# Mutations in an antibody Fv against a Chachezhania Hpt domain-containing protein

The target was an Hpt domain-containing protein from Chachezhania: MIDWSRVDELRNEVCASDFTEVVDLFLEEVSDAIEILPRAAAQGELEQAMHFLKGSSASLGFRSFSVKCRNGEKMAAEGRASDIDLAELAIEFQRSKAAFLNGLGK

The starting Fv, numbered sequentially along each chain, was: VH: EVQLVESGGGLVQPGGSLRLSCAASGFTSDSYYAHWVRQAPGKGLEWVASIYEDRGITSYADSVKGRFTISADTSKNTAYLQMNSLRAEDTAVYYCARDGGYGFRFGLSYWGQGTLVTVSS VL: DIQMTQSPSSLSASVGDRVTITCRASQSEFFEVAWYQQKPGKAPKLLIYSDKFLQSGVPSRFSGSRSGTDFTLTISSLQPEDFATYYCQQYHLFLGLVMTFGQGTKVEIK

All structures and outcomes here were computed rather than measured, so read every effect on binding as a prediction.

## Round 1: heavy-chain R55H

The R55H variant was predicted to leave the Fv less able to bind the target. In CDR-H2, heavy-chain R55 had formed salt bridges with target D24 and E28, whereas histidine kept only a hydrogen bond to E28. A shorter, mostly neutral side chain probably suited this acidic patch less well. The starting design remained the reference.

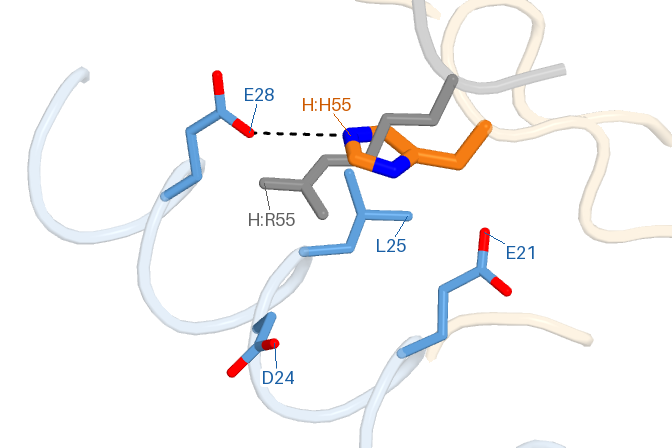
Heavy-chain R55H beside target E21, D24, L25 and E28, with the old side chain gray, the new one orange and target residues blue. Dashes in these pictures mark polar contacts in a single prediction; the discussion ignores those that don't recur across predictions.

## Round 2: heavy-chain R55D/I57L and light-chain F53L

In silico, this variant's affinity declined sharply relative to the reference. Heavy-chain R55 had paired with target D24 and E28, heavy-chain I57 had rested on target E21 and L25, and light-chain F53 in CDR-L2 had covered target E47, Q48 and H51. The variant could not be placed reliably on the target, so its contacts were unknown. Repulsion between the new aspartate and the acidic patch was plausible, but the mutations' effects could not be separated. None was kept.

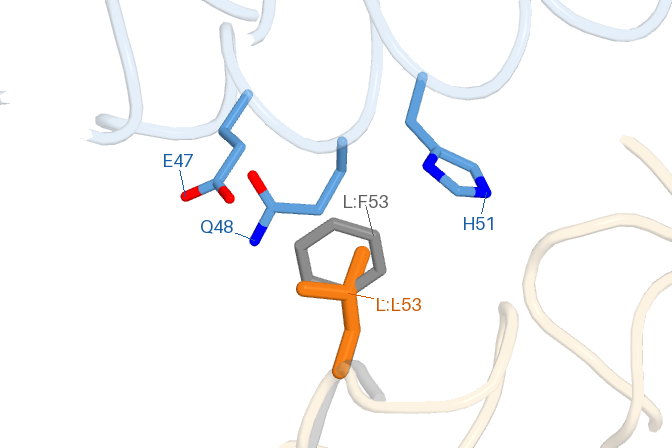
Light-chain F53L, with the variant laid onto the earlier pose, beside target E47, Q48 and H51.

## Round 3: light-chain E32D

With E32D, the Fv was predicted to grip the target better. This CDR-L1 residue hydrogen-bonded to target H51 both before and after, so the contacts alone did not explain the gain. The shorter aspartate may have made the same bond while giving up less flexibility. This variant became the reference.

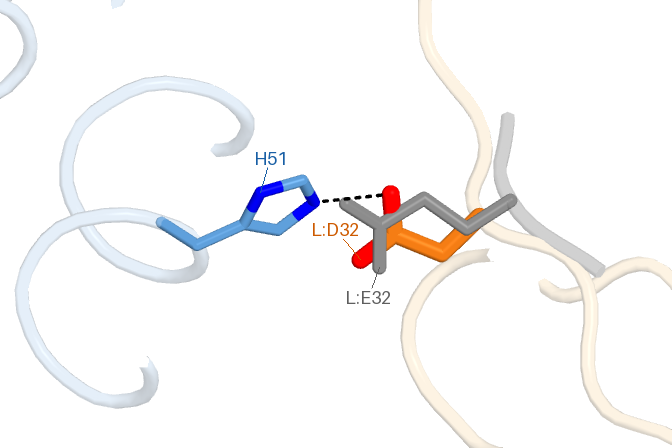
Light-chain E32D beside target H51.

## Round 4: heavy-chain F106L

F106L made for an essentially unchanged binder in the predictions. In CDR-H3, the phenylalanine had lain against target Q48, while leucine only grazed target E29 and F52. Nearby, heavy-chain F104 picked up target E45 and Q48, and heavy-chain Y102 traded contacts with target A40, Q43 and E45 for a hydrogen bond to R39. These shifts may have compensated for the lost ring. The mutation was not kept.

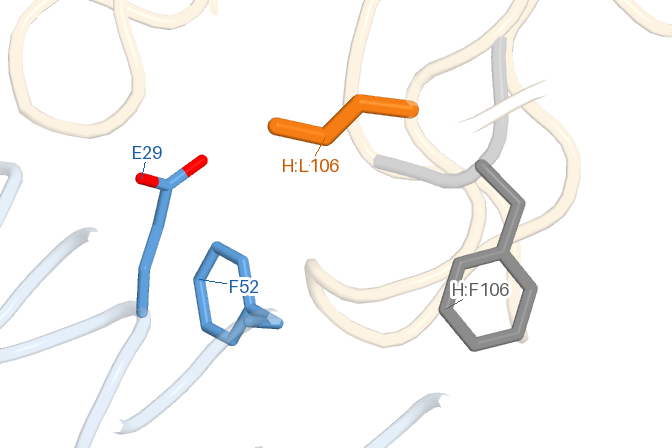
Heavy-chain F106L, with the old binder laid onto the new pose, beside target E29 and F52.

## Round 5: heavy-chain Y52H/D99R and light-chain L93Y

This variant was predicted to leave the Fv better able to bind. In CDR-L3, light-chain Y93 retained the leucine's packing against target G55 and S56, reached F52 and hydrogen-bonded to H51. Heavy-chain H52 stayed on target L25 but let go of E28, and heavy-chain R99 brushed target E29, where the aspartate had made no lasting contact.

Elsewhere, heavy-chain R105 gained a salt bridge to target E45, and heavy-chain D54 no longer sat near the like charge of target E28. Both the tyrosine's reach and a better charge match may have helped, though no mutation was tested alone. All three joined light-chain E32D in the new reference.

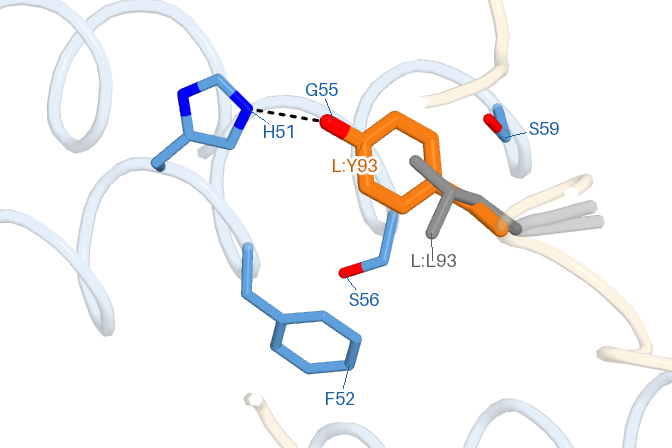
Light-chain L93Y beside target H51, F52, G55, S56 and S59.

## Round 6: heavy-chain S31N and light-chain E29F/F94L

Computed affinity declined relative to the reference. Light-chain F94 in CDR-L3 had nestled among target L10, V14, V22, V23, F26 and L60, while leucine reached only F26 and S59. Heavy-chain position 31 and light-chain position 29 made no stable contact before or after. Poorer filling of the hydrophobic pocket was therefore the likeliest cause, although unproven. The reference stood.

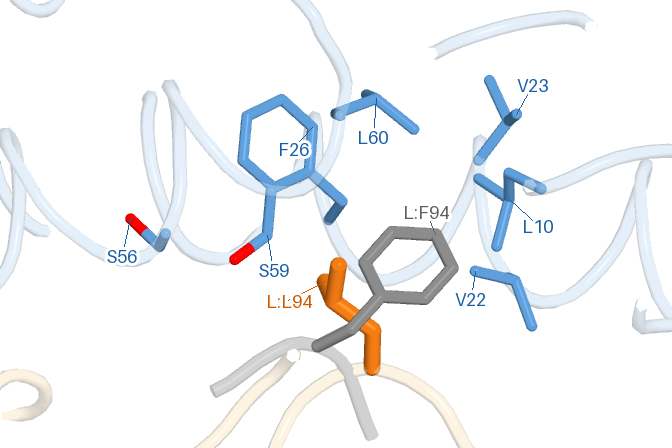
Light-chain F94L among target L10, V22, V23, F26, S59 and L60.

## Round 7: light-chain F30G

With F30G, the modelled Fv gripped the target worse. The CDR-L1 ring had lain across target R6, A58 and S59, and glycine scarcely reached S59. New contacts from light-chain S50 and D51 to target H51 apparently failed to make up for that packing, and glycine may also have loosened the loop. The mutation was dropped.

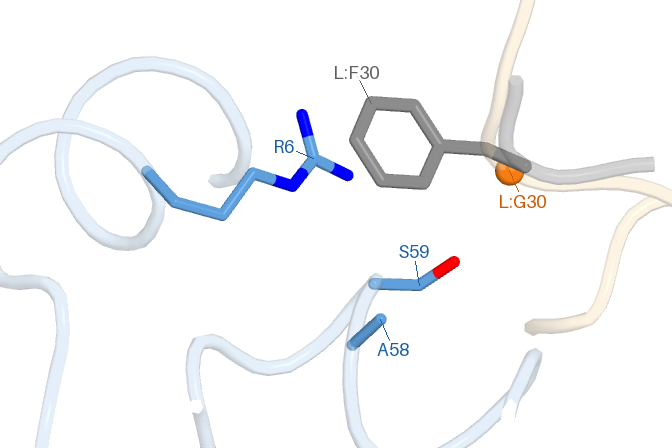
Light-chain F30G beside target R6, A58 and S59.

## Round 8: heavy-chain I57L/Y102D and light-chain F53I

These mutations made for a far worse predicted binder. Heavy-chain Y102 in CDR-H3 had packed against target I36, R39 and Q43 and hydrogen-bonded to Q43; aspartate offered only a salt bridge to R39. Light-chain I53 held target Q48 but lost E47 and H51, while heavy-chain L57 still met target E21. Lost aromatic coverage or the cost of bringing a charge into the interface could have been responsible. The reference was retained.

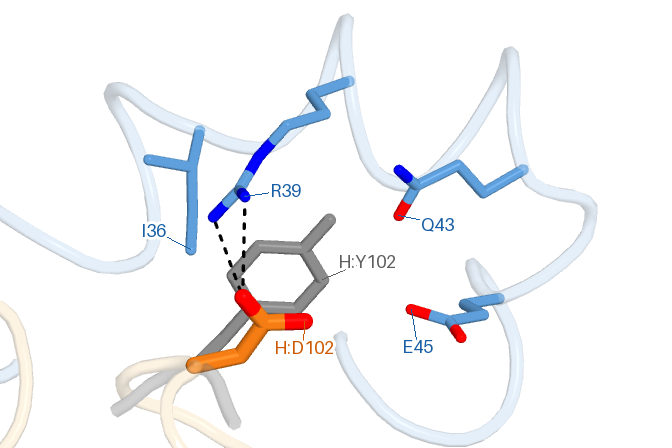
Heavy-chain Y102D beside target I36, R39, Q43 and E45.

## Round 9: heavy-chain Y33R/Y102E and light-chain F53R

This variant was predicted to leave the Fv much less able to bind. In CDR-H1, heavy-chain R33 replaced packing and a hydrogen bond at target E29 with a salt bridge. Heavy-chain E102 likewise exchanged the tyrosine's contacts for a bridge to target R39. Light-chain R53 bridged target E47 and E73 and bonded to Q48 but lost H51, and light-chain K52 lost its own bridge to target E73. The new ion pairs may not have repaid the cost of stripping water from their charges. Nothing was carried forward.

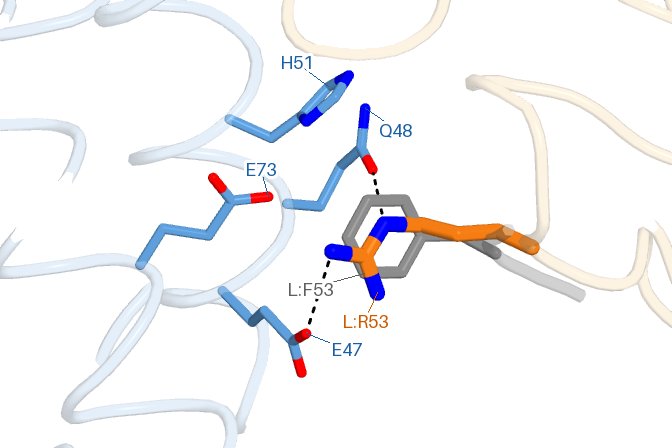
Light-chain F53R beside target E47, Q48, H51 and E73.

## Round 10: heavy-chain F104Y

In silico, the F104Y variant's affinity was on par with the reference. Tyrosine preserved this CDR-H3 ring's contacts with target I36, A40, Q48, A49 and F52, adding packing and a hydrogen bond at E45. The hydroxyl seemed to fit without net benefit, and phenylalanine stayed.

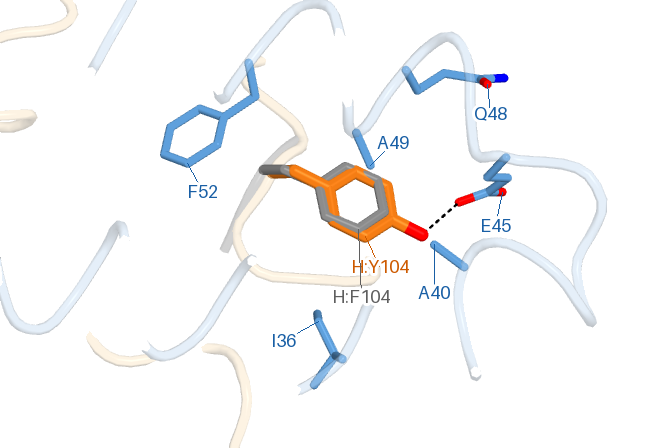
Heavy-chain F104Y among target I36, A40, E45, Q48, A49 and F52.

## Round 11: heavy-chain Y102I/G103W and light-chain F94W

With these mutations, the predicted grip was about the same. Heavy-chain I102 gave up the tyrosine's contacts and only skimmed target E45. Heavy-chain W103 lay against target D32, A33 and F52, where glycine had merely grazed F52. Light-chain W94 kept target L10, V22 and F26 and hydrogen-bonded to E13, but lost V14, V23 and L60. Gains and losses may have cancelled, or each may have been small. The reference did not change.

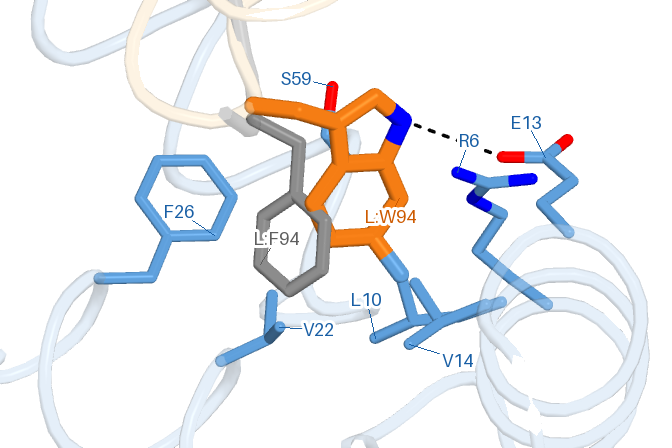
Light-chain F94W beside target L10, E13, V14, V22 and F26.

## Round 12: heavy-chain Y102A

Y102A made for a binder of about the same computed strength. Alanine shed the contacts with target R39 and Q43 and hardly reached I36, suggesting that the tyrosine contributed little overall. The large losses in rounds 8 and 9 thus probably came from the introduced charge or the accompanying mutations. Alanine was not adopted.

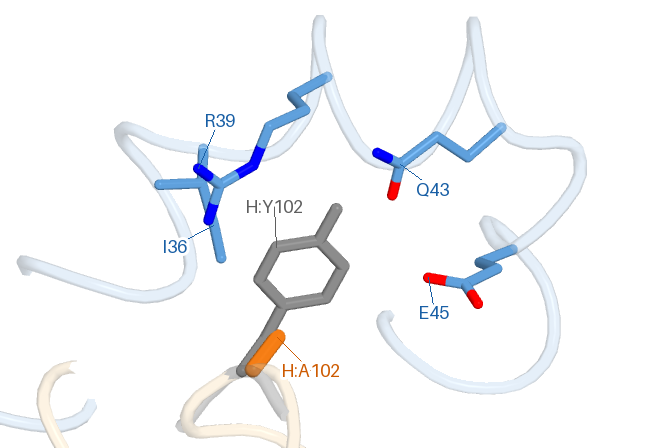
Heavy-chain Y102A beside target I36, R39, Q43 and E45.

## Round 13: heavy-chain G103P

The G103P variant was predicted to leave the Fv just as able to bind. Proline rested against target I36, replacing glycine's glancing contact with target F52. CDR-H3 appeared to tolerate a stiffer backbone here without profiting from it, and glycine remained.

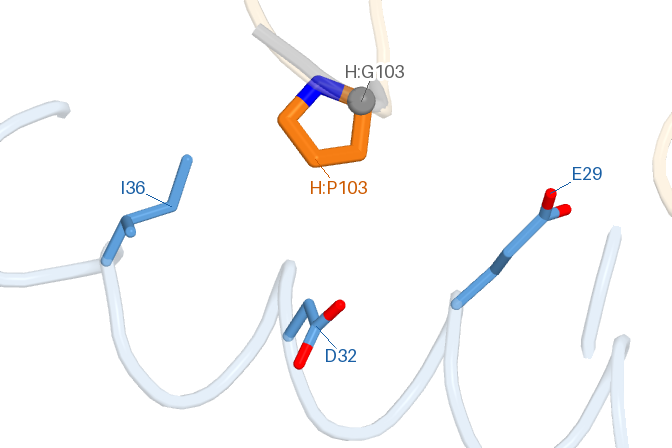
Heavy-chain G103P beside target E29, D32 and I36.

## Round 14: heavy-chain Y102R/F104L and light-chain S50T

Modelled affinity fell far below that of the reference. Heavy-chain L104 kept target I36 and A49 but lost A40, Q48 and F52. Heavy-chain R102 only brushed target I36, while light-chain T50 in CDR-L2 firmed up a marginal contact with target H51. Since heavy-chain Y102A had been tolerated, suspicion fell on the missing ring at heavy-chain 104 or the new positive charge near target R39. The variant was set aside.

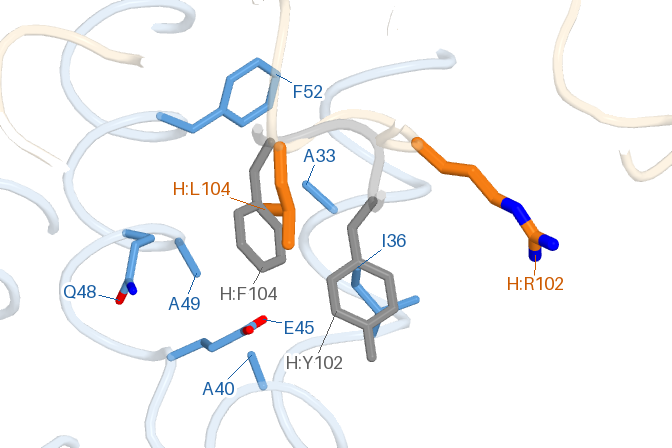
Heavy-chain Y102R/F104L beside target I36, A40, Q48, A49 and F52.

## Round 15: light-chain V98I

With V98I, the Fv was expected to grip the target about the same. Neither side chain at this CDR-L3 position made a lasting target contact, which probably explained the lack of effect. Valine stayed.

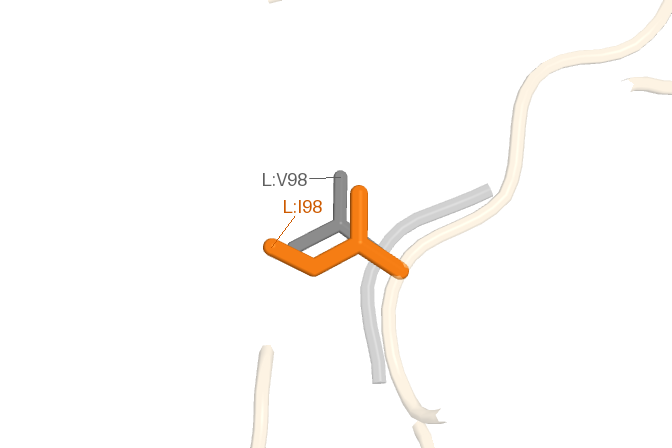
Light-chain V98I, with no target residue close enough to be drawn.

## Round 16: light-chain G96P

G96P made for an effectively unchanged binder in silico. Neither glycine nor proline at this CDR-L3 position engaged the target steadily, and a new hydrogen bond from heavy-chain Y102 to target E45 brought no evident benefit. The mutation was not kept.

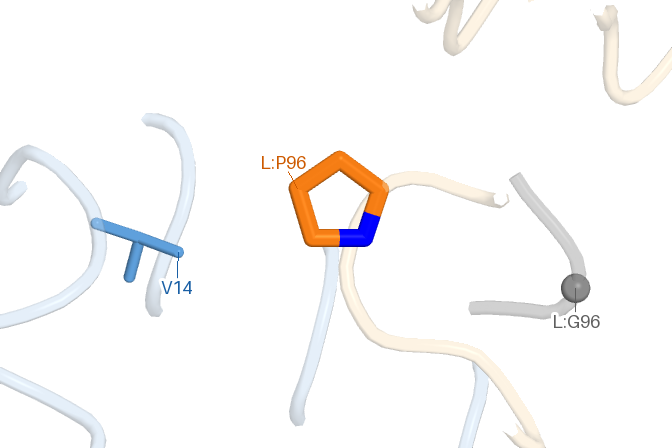
Light-chain G96P, with the old binder laid onto the new pose, near target V14.

## Final design: heavy-chain Y52H/D99R and light-chain E32D/L93Y

The round 5 design was the best overall and was predicted to bind better than the start: VH: EVQLVESGGGLVQPGGSLRLSCAASGFTSDSYYAHWVRQAPGKGLEWVASIHEDRGITSYADSVKGRFTISADTSKNTAYLQMNSLRAEDTAVYYCARRGGYGFRFGLSYWGQGTLVTVSS VL: DIQMTQSPSSLSASVGDRVTITCRASQSEFFDVAWYQQKPGKAPKLLIYSDKFLQSGVPSRFSGSRSGTDFTLTISSLQPEDFATYYCQQYHYFLGLVMTFGQGTKVEIK

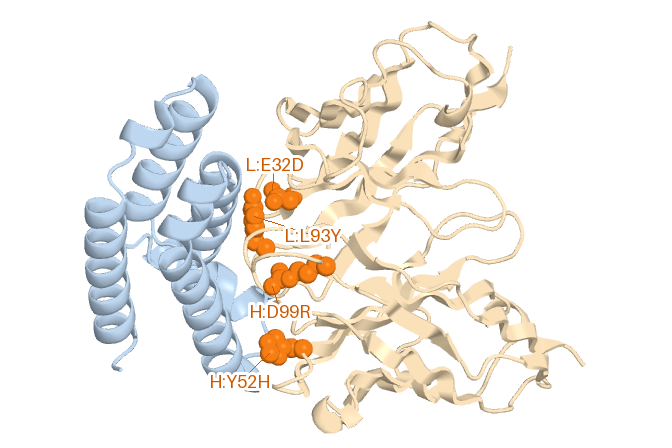
The final complex, with the target pale blue, the binder pale orange and the side chains that differ from the start as orange spheres.

## What this target wants from a binder

The predictions favored an interface built on aromatic side chains. The clearest case was light-chain F30, lying on target R6, A58 and S59. Combined mutations also pointed to light-chain F53 over target E47, Q48 and H51, light-chain F94 in the pocket around target F26, and heavy-chain F104 between target I36 and F52. Tyrosine served equally at heavy-chain 104, and tryptophan was tolerated at light-chain 94 alongside other mutations.

Among polar contacts, the models preferred aspartate over glutamate at light-chain 32, facing target H51, and arginine at heavy-chain 55, facing the acidic patch around target E28. Light-chain Y93, another partner for target H51, was favored as a set with heavy-chain H52 and R99. Heavy-chain 102, 103 and 106 and light-chain 96 and 98 accepted the uncharged replacements tried, without predicted gain.

The predictions argued against shrinking the main aromatic anchors or trading their packing for salt bridges. Every variant that replaced light-chain F53 or put a charge at heavy-chain 102 fared far worse, although neither change was tested alone.